# Nanobody design against a MarR-type HTH protein

The target is an HTH marR-type domain-containing protein from unclassified Limnohabitans.

Target sequence: MQKNLDSFLPILLENAHRHLNQLLTQALAAEGMQPDYWRVLFVLGDEKGRTMGDLAESLGMNPPKVSKLMDKMVSKGLVLRNADGQDSRRVLAYITDKGLTTLERMSSPVENFEAQLEAKLGATSHKQLQKILIKLQKDFSS

Starting nanobody, numbered sequentially like the target: EVQLVESGGGVVQPGGSLRLSCVASRITVSDDSMAWYRQTPGNQRDWLATIGRKGRLSYADSVKGRFTVSRDNAKNTVYLQMNSLRPEDTALYYCRDFFDFYWGQGTLVTVSS

Predicted starting complex, target first:
Amino acid sequence: MQKNLDSFLPILLENAHRHLNQLLTQALAAEGMQPDYWRVLFVLGDEKGRTMGDLAESLGMNPPKVSKLMDKMVSKGLVLRNADGQDSRRVLAYITDKGLTTLERMSSPVENFEAQLEAKLGATSHKQLQKILIKLQKDFSS
Amino acid sequence: EVQLVESGGGVVQPGGSLRLSCVASRITVSDDSMAWYRQTPGNQRDWLATIGRKGRLSYADSVKGRFTVSRDNAKNTVYLQMNSLRPEDTALYYCRDFFDFYWGQGTLVTVSS
């Protein structure tokens, strides 16, 4: 059995993520969207408002990256930031009506992306992979 | 496990109407954005309408003015009222929580003379 970096699980996962993100980028590009914008819209889609810290945690992104991403999305009218009505030192991010409309339009391309992935892996392998990744996250999280 | 059961499908003539129902268990429809989709054979599922947790209503251009989504919180049920039906509305209709990636069996609507 040959051991090399390509069989090391953290590297396998990183490479797989890069390929999947490229495919998702292609799927969303026809609608003028990118994966990071979609992820923000999805998280804010429940309209509950979130601090930048909460949003960074939900997205698994560092705060500077989230800040730059939010600046771009505010300029596109997809999200907004407002002071918390009860604590003016808190700033909450919200999805706009344009953001909600955009998120709704993206649901069909996202579903198609998932269907294409399942078709390439096979239904059994796709489901097994999901279970393994969920278990990995659970077993190594606090 | 969340379960959404669609019903109310059937055969109807062009110009007719149907009301689809989506009964939820293990979730509260008033707390979530609920959505309707449809699928024709060999095609992806297309989004049709959303009713948001604050009552926001939105519709795909193909059904705007003909379809109405509504919610009865007492019955934990979401409805799709479909008027002025056309042959191209023939499809399997699904509801779900907009932010969930699970599908039920759907309910079949056939529009033909």
């Amino acid at each position: 059995m040959q051991k090399n970096l390509d069989s090391f699980l953290p590297i396998l996962l990183e490479n797989a993520h890069r390929h999947l993100n490229q495919l998702l980028t292609q799927a969303l590009a026809a609608e003028g969207m990118q994966p990071d914008y979609w992820r923000v819209l999805f998280v804010l889609g429940d309209e509950k408002g979130r601090t930048m810290g909460d949003l960074a945690e939900s997205l698994g992104m560092n705060p500077p990256k989230v800040s730059k991403l939010m600046d771009k999305m505010v300029s596109k009218g997809l999200v907004l930031r407002n002071a918390d009505g009860q604590d003016s030192r808190r700033v909450l991010a919200y999805i706009t009506d344009k953001g909600l409309t955009t998120l709704e339009r993206m649901s069909s391309p996202v579903e198609n992306f998932e269907a294409q992935l399942e078709a390439k892996l096979g239904a059994t392998s796709h489901k097994q992979l999901q279970k393994i990744l969920i278990k990995l996250q659970k077993d190594f999280s606090s | 496990e969340v379960q959404l059961v669609e019903s109310g499908g059937g055969v109807v003539q062009p110009g007719g109407s149907l009301r689809l129902s989506c009964v939820a268990s293990r979730i509260t429809v008033s707390d979530d954005s609920m959505a309707w989709y449809r699928q024709t054979p060999g095609n992806q599922r297309d989004w049709l309408a959303t009713i948001g947790r604050k009552g926001r209503l939105s519709y795909a251009d193909s059904v705007k003015g003909r379809f109405t989504v509504s919610r009865d919180n007492a019955k934990n049920t979401v409805y799709l009222q479909m008027n002025s039906l056309r042959p191209e509305d023939t499809a399997l209709y699904y509801c779900r929580d907009f932010f969930d990636f699970y599908w039920g069996q759907g309910t079949l609507v056939t529009v033909s003379s």

All structures and binding effects here are computed predictions rather than laboratory measurements.

## CDR2 and the CDR3 phenylalanines

The first candidate carries the binder mutations Lys54→Ser/Phe99→His and is predicted to bind far less tightly than the starting design, which remains the template. In the template, CDR3's Phe99 rests against target Phe42, Gly45 and Leu103, while CDR2's Lys54 only grazes target Glu47. The candidate cannot be placed reliably, so contacts do not explain the drop.

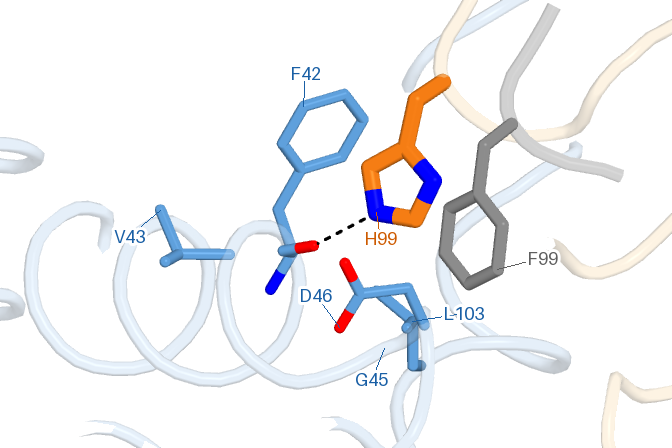
Phe99→His near target Phe42, Gly45 and Leu103, with the old side chain gray, the new one orange and target residues blue. Dashes in these pictures mark polar contacts in a single prediction; only those that persist from model to model count as bonds in the text.

Per the model, Gly52→Thr/Ser58→Gly/Phe99→His probably lowers affinity. Thr52 adds a hydrogen bond to target Glu47 and contact with Leu100, and His99 hydrogen-bonds to the target's Phe42 backbone. However, Gly58 gives up serine's hydrogen bond to target Glu104, and binder Phe98 loses contact with target Glu104 and Ser107. These losses may outweigh the gains, and the template stays.

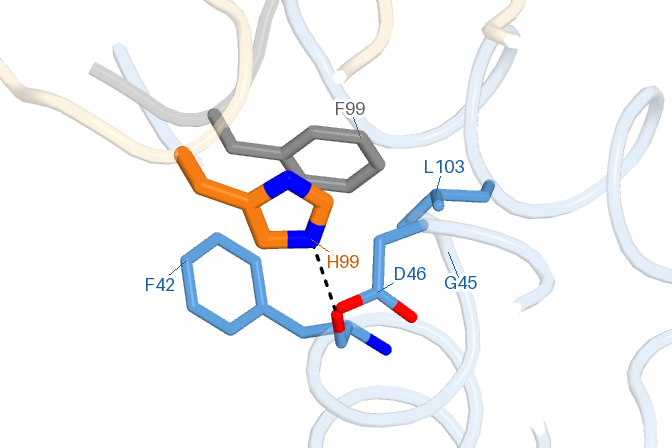
Phe99→His with target Phe42, Gly45, Asp46 and Leu103.

Thr50→Arg/Arg56→Ile/Phe99→Tyr/Phe101→Met probably makes a much worse binder. The template's Arg56 forms salt bridges with target Asp97 and Glu104 and a hydrogen bond to Thr101, none of which an isoleucine side chain can supply. Binder Phe101 also gives up the ring that meets target Trp38 and Phe42. With no dependable pose, either explanation is an inference.

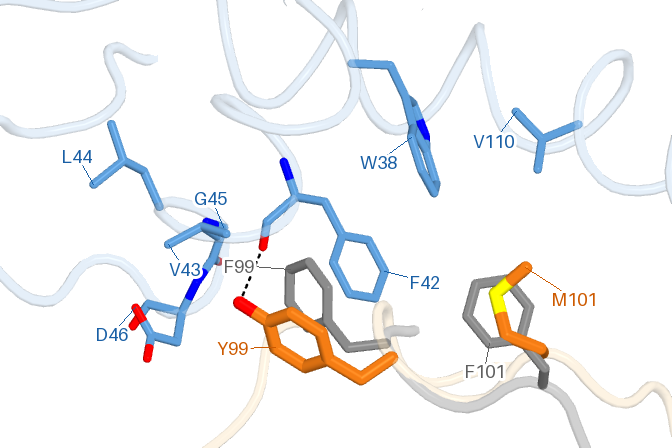
Phe99→Tyr/Phe101→Met near target Trp38, Phe42 and Gly45.

## Around target Leu103 and the Asp46–Lys48 loop

For Arg53→Ala/Ser58→Ile/Phe98→Val/Phe101→Lys, the predicted binding outlook is strongly negative, with no clear placement on the target. The template's Phe98 lies across target Leu103, Glu104 and Ser107, and its Arg53 lies along target Asp46 and Lys48. Shortening both plausibly removes too much contact surface.

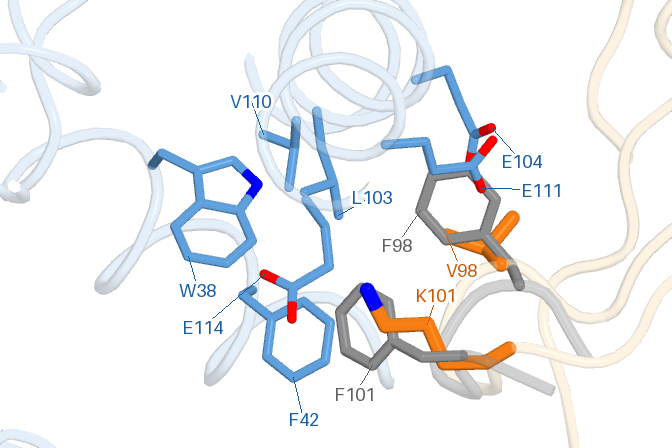
Phe98→Val/Phe101→Lys near target Trp38, Phe42, Leu103 and Glu104.

Binding of the Arg53→Lys/Lys54→Arg/Phe98→Ser/Phe99→Leu candidate is assessed as far weaker than the template's, and its modelled position is uncertain. The CDR2 swaps preserve charge, but CDR3 loses both rings that contact target Leu103. A small, polar serine seems a particularly poor substitute for Phe98, although no candidate tests it alone.

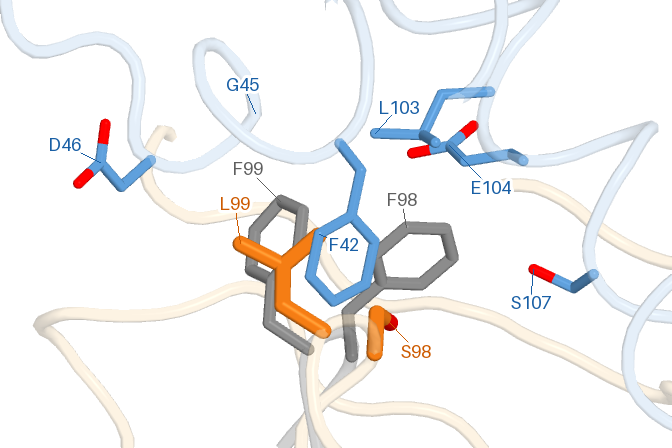
Phe98→Ser/Phe99→Leu near target Phe42, Leu103 and Ser107.

The Thr50→Trp/Lys54→Asp/Arg56→Ile/Phe98→Leu candidate is expected to bind much less tightly than the template. No trustworthy complex emerges, but charge suggests a reason: CDR2 loses two positive residues and gains a negative one while facing target Glu47, Asp97 and Glu104. The binder's Leu98 also keeps hydrophobicity without phenylalanine's flat face.

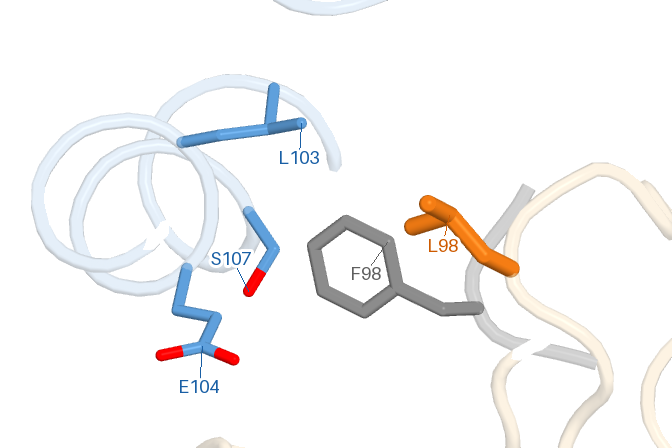
Phe98→Leu, overlaid on the template's pose, with target Leu103, Glu104 and Ser107.

Per the model, Thr50→Tyr/Arg53→Leu probably lowers affinity sharply, leaving the binding mode unresolved. Leucine removes the positive charge of binder Arg53, which is close to target Lys48, but offers no polar group to the neighbouring Asp46. Tyrosine may also be too bulky where binder Thr50 just reaches target Glu104.

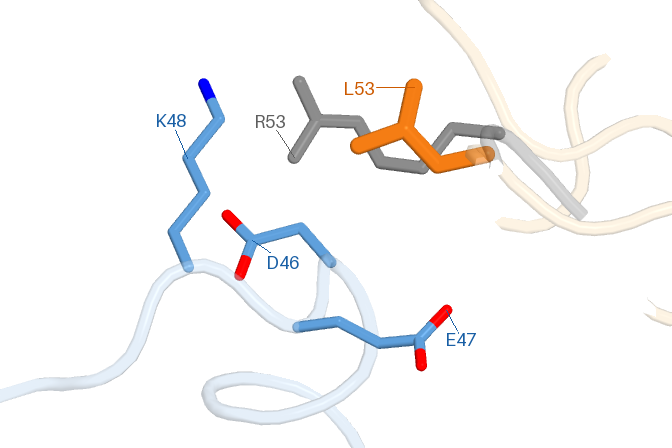
Arg53→Leu, overlaid on the template's pose, with target Asp46, Glu47 and Lys48.

## CDR3 and the helices carrying target Phe42 and Glu111

Arg96→Tyr/Phe98→Trp/Phe99→Leu/Phe101→Asp is probably a far worse binder. The template's Arg96 forms a salt bridge with target Glu111, which tyrosine cannot keep. The new Asp101 brings negative charge to a site beside the target's aromatic Trp38 and Phe42. Both changes look unfavorable, but there is no reliable structure to confirm either.

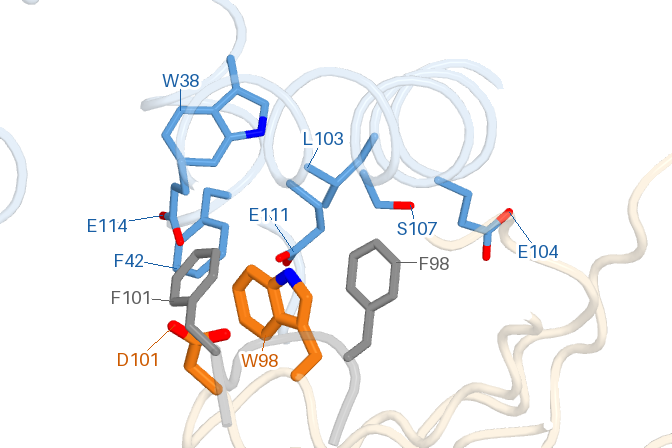
Phe98→Trp/Phe101→Asp, overlaid on the template's pose, near target Trp38, Phe42, Leu103 and Glu111.

For Arg56→Tyr/Arg96→Asp/Phe99→Asn/Phe101→Tyr, the computed outlook is strongly negative, without a settled pose. Both arginines that form salt bridges are gone, and the binder's Asp96 would face the like-charged target Glu111. Poor charge complementarity is a plausible cause.

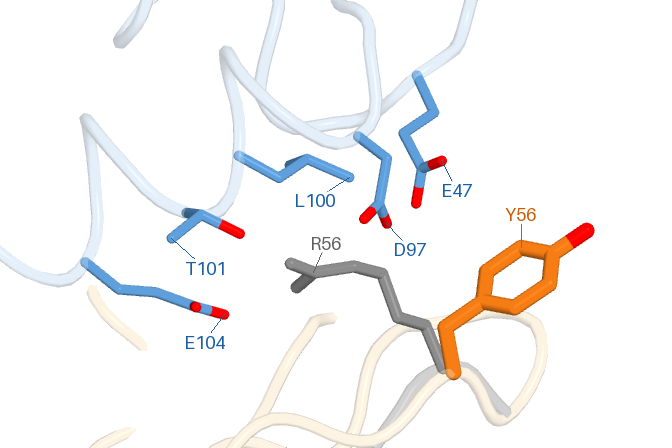
Arg56→Tyr, overlaid on the template's pose, near target Asp97, Leu100, Thr101 and Glu104.

Binding of Ser58→Gly/Phe99→His is assessed as stronger than the template's, and this candidate becomes the template. His99 keeps a ring against target Phe42 and Gly45, trades Leu103 for Asp46, and hydrogen-bonds to the Phe42 backbone, which phenylalanine's side chain cannot do. Gly58 loses the hydrogen bond to target Glu104, but binder Tyr37 gains one to target Ser107, and binder Asp32 now meets target Asp46.

Neither mutation is tested alone. The second candidate differs only by also having Thr52, so that threonine is predicted to cost affinity in this background despite its added contacts.

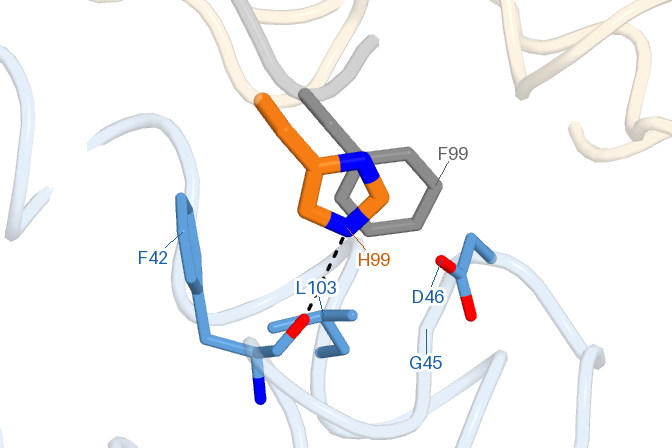
Phe99→His with target Phe42, Gly45, Asp46 and Leu103.

## CDR1 and the target loop

The Ser33→Asp/Arg53→His candidate is predicted to bind far less tightly than the new template and has no well-defined position. In the template, Ser33 grazes target Gly45, while Arg53 lies against target Lys48 and makes a backbone hydrogen bond to Glu47. Adding an acid and removing a positive charge probably suits this largely acidic loop poorly.

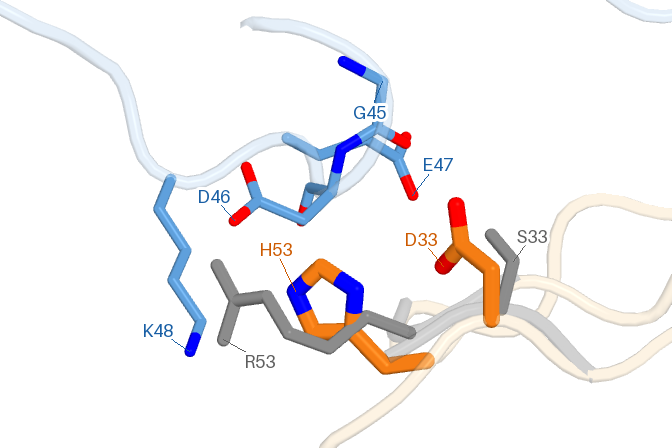
Ser33→Asp/Arg53→His, overlaid on the template's pose, with target Gly45, Asp46, Glu47 and Lys48.

Per the model, Asp32→Asn/Arg53→Phe/Arg96→Leu/Phe98→Leu probably reduces affinity greatly. Asn32 removes a negative charge beside target Asp46, but Leu96 forfeits the salt bridge to target Glu111, and the binder again loses Arg53 and the Phe98 ring. The predicted complex is too uncertain to separate these effects.

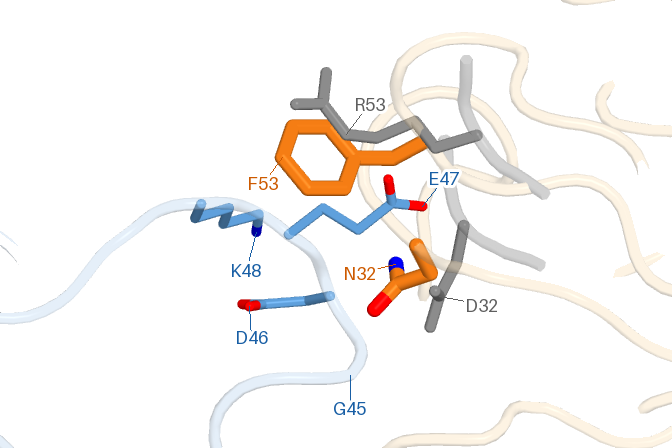
Asp32→Asn/Arg53→Phe with target Gly45, Asp46, Glu47 and Lys48.

Val29→Leu/Asp32→Tyr/Gly58→Ser/His99→Ile probably gives a much poorer binder, with no convincing placement. Ile99 has neither histidine's ring nor its hydrogen bond to the target's Phe42 backbone, and Tyr32 adds bulk beside target Asp46. The binder's Val29 has no steady contact to lose, and Ser58 merely restores the starting residue.

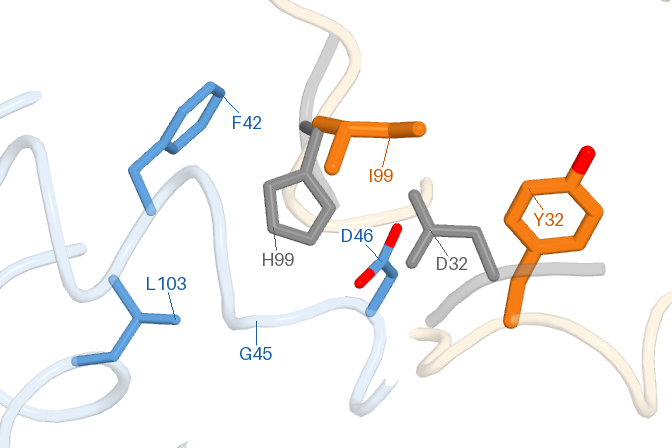
Asp32→Tyr/His99→Ile with target Phe42, Gly45, Asp46 and Leu103.

## CDR2 around target Glu47, Asp97 and Glu104

For Gly52→Asn/Tyr102→Asn, the predicted outlook is strongly negative, and the pose is unreliable. In the template, Gly52 only brushes target Glu47, and CDR3's Tyr102 only brushes target Lys127 and Gln130. Such slight contacts do not explain so large a loss.

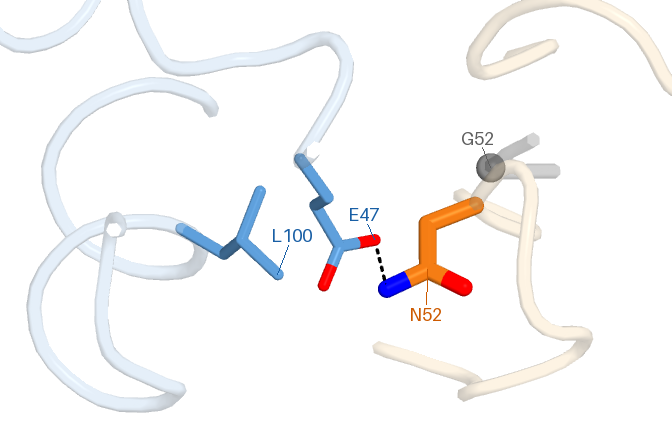
Gly52→Asn with target Glu47 and Leu100.

Binding of Ser33→Met/Gly52→Thr/Lys54→Ser is assessed as stronger than the template's, so all three mutations carry forward. Met33 reaches target Leu103, giving it a flexible hydrophobic partner. Thr52 contacts target Leu100, and both Thr52 and Ser54 hydrogen-bond to target Glu47, previously only grazed from these positions. Binder Thr50 gains a hydrogen bond to target Glu104, while the Asp32 contact and Tyr37 hydrogen bond disappear.

Thr52 and Ser54 each appeared in a poorer candidate earlier. Their value seems to depend on their neighbours, and the credit belongs to the combination.

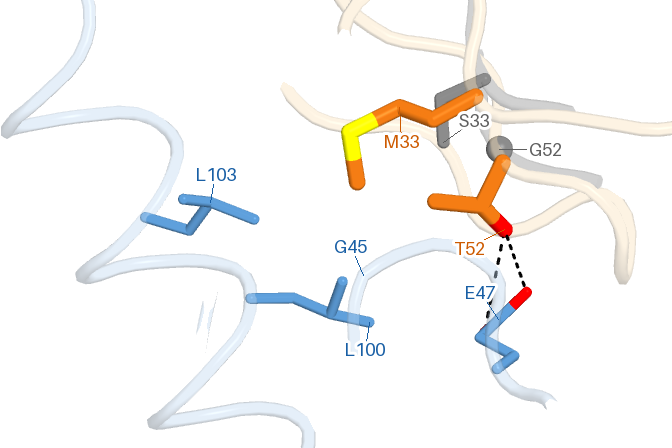
Ser33→Met/Gly52→Thr with target Gly45, Glu47, Leu100 and Leu103.

The Thr52→Arg/Arg56→Ser/Arg96→Lys/Phe101→Arg candidate is predicted to bind more tightly than the template and replaces it. Arg52 takes over the salt bridges to target Asp97 and Glu104 and still contacts Leu100, while Ser56 only skims target Glu47. Earlier replacements of binder Arg56 had no arginine at 52, which may explain the difference.

Lys96 preserves the salt bridge to target Glu111. Arg101 gives up contact with target Phe42 and only just reaches Glu114. In the framework, Tyr37 and Gln44 gain hydrogen bonds to target Ser107 and Asn112, respectively, while CDR2's Thr50 loses its bond to target Glu104. No single mutation can be credited.

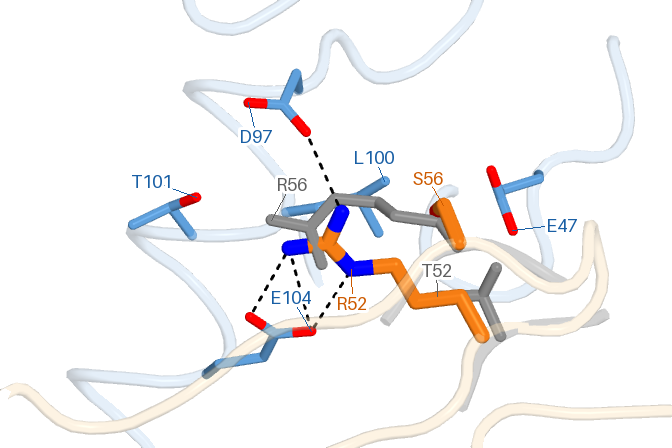
Thr52→Arg/Arg56→Ser with target Glu47, Asp97, Leu100, Thr101 and Glu104.

## What the target wants from a binder

This last template is the best design overall, with a confidently modelled interface and far better predicted binding than the start.

Final sequence: EVQLVESGGGVVQPGGSLRLSCVASRITVSDDMMAWYRQTPGNQRDWLATIRRSGSLGYADSVKGRFTVSRDNAKNTVYLQMNSLRPEDTALYYCKDFHDRYWGQGTLVTVSS

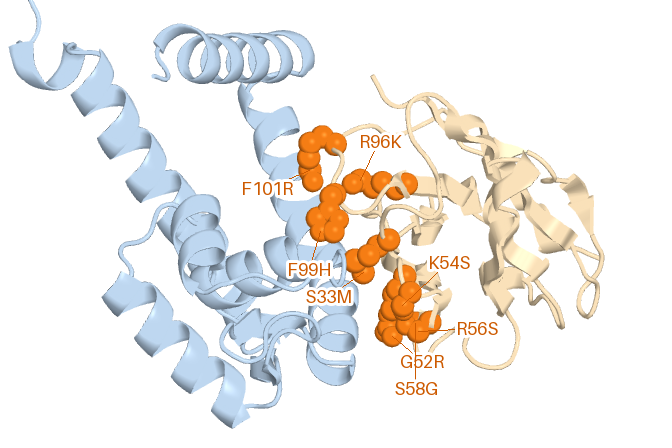
The whole final complex, with the target pale blue, the binder pale orange and side chains that differ from the start as orange spheres.

The predictions favor positive charge against the target's acidic helical residues. That means an arginine reaching Asp97 and Glu104 from binder position 52 or 56, and lysine or arginine at binder position 96 for Glu111.

Around target Leu103 they favor hydrophobic cover from binder Phe98 and Met33. Binder position 99 suits a ring against target Phe42 and Gly45, with histidine also able to bond to the backbone. An aromatic at binder position 101 appears dispensable.

At the target's Asp46–Lys48 loop, the favored arrangement is binder Arg53, despite its closeness to target Lys48, with Ser54 hydrogen-bonding to target Glu47. Framework Tyr37, Gln44, Trp47 and Trp103 complete the interface along the target helix from Glu104 to Asn112.

The predictions argue against adding acidic residues to this face, removing a salt bridge without a replacement, putting bulky residues at binder position 50, and replacing binder Arg53 or Phe98. Each of these warnings comes from candidates with several mutations, so none is established for a single position.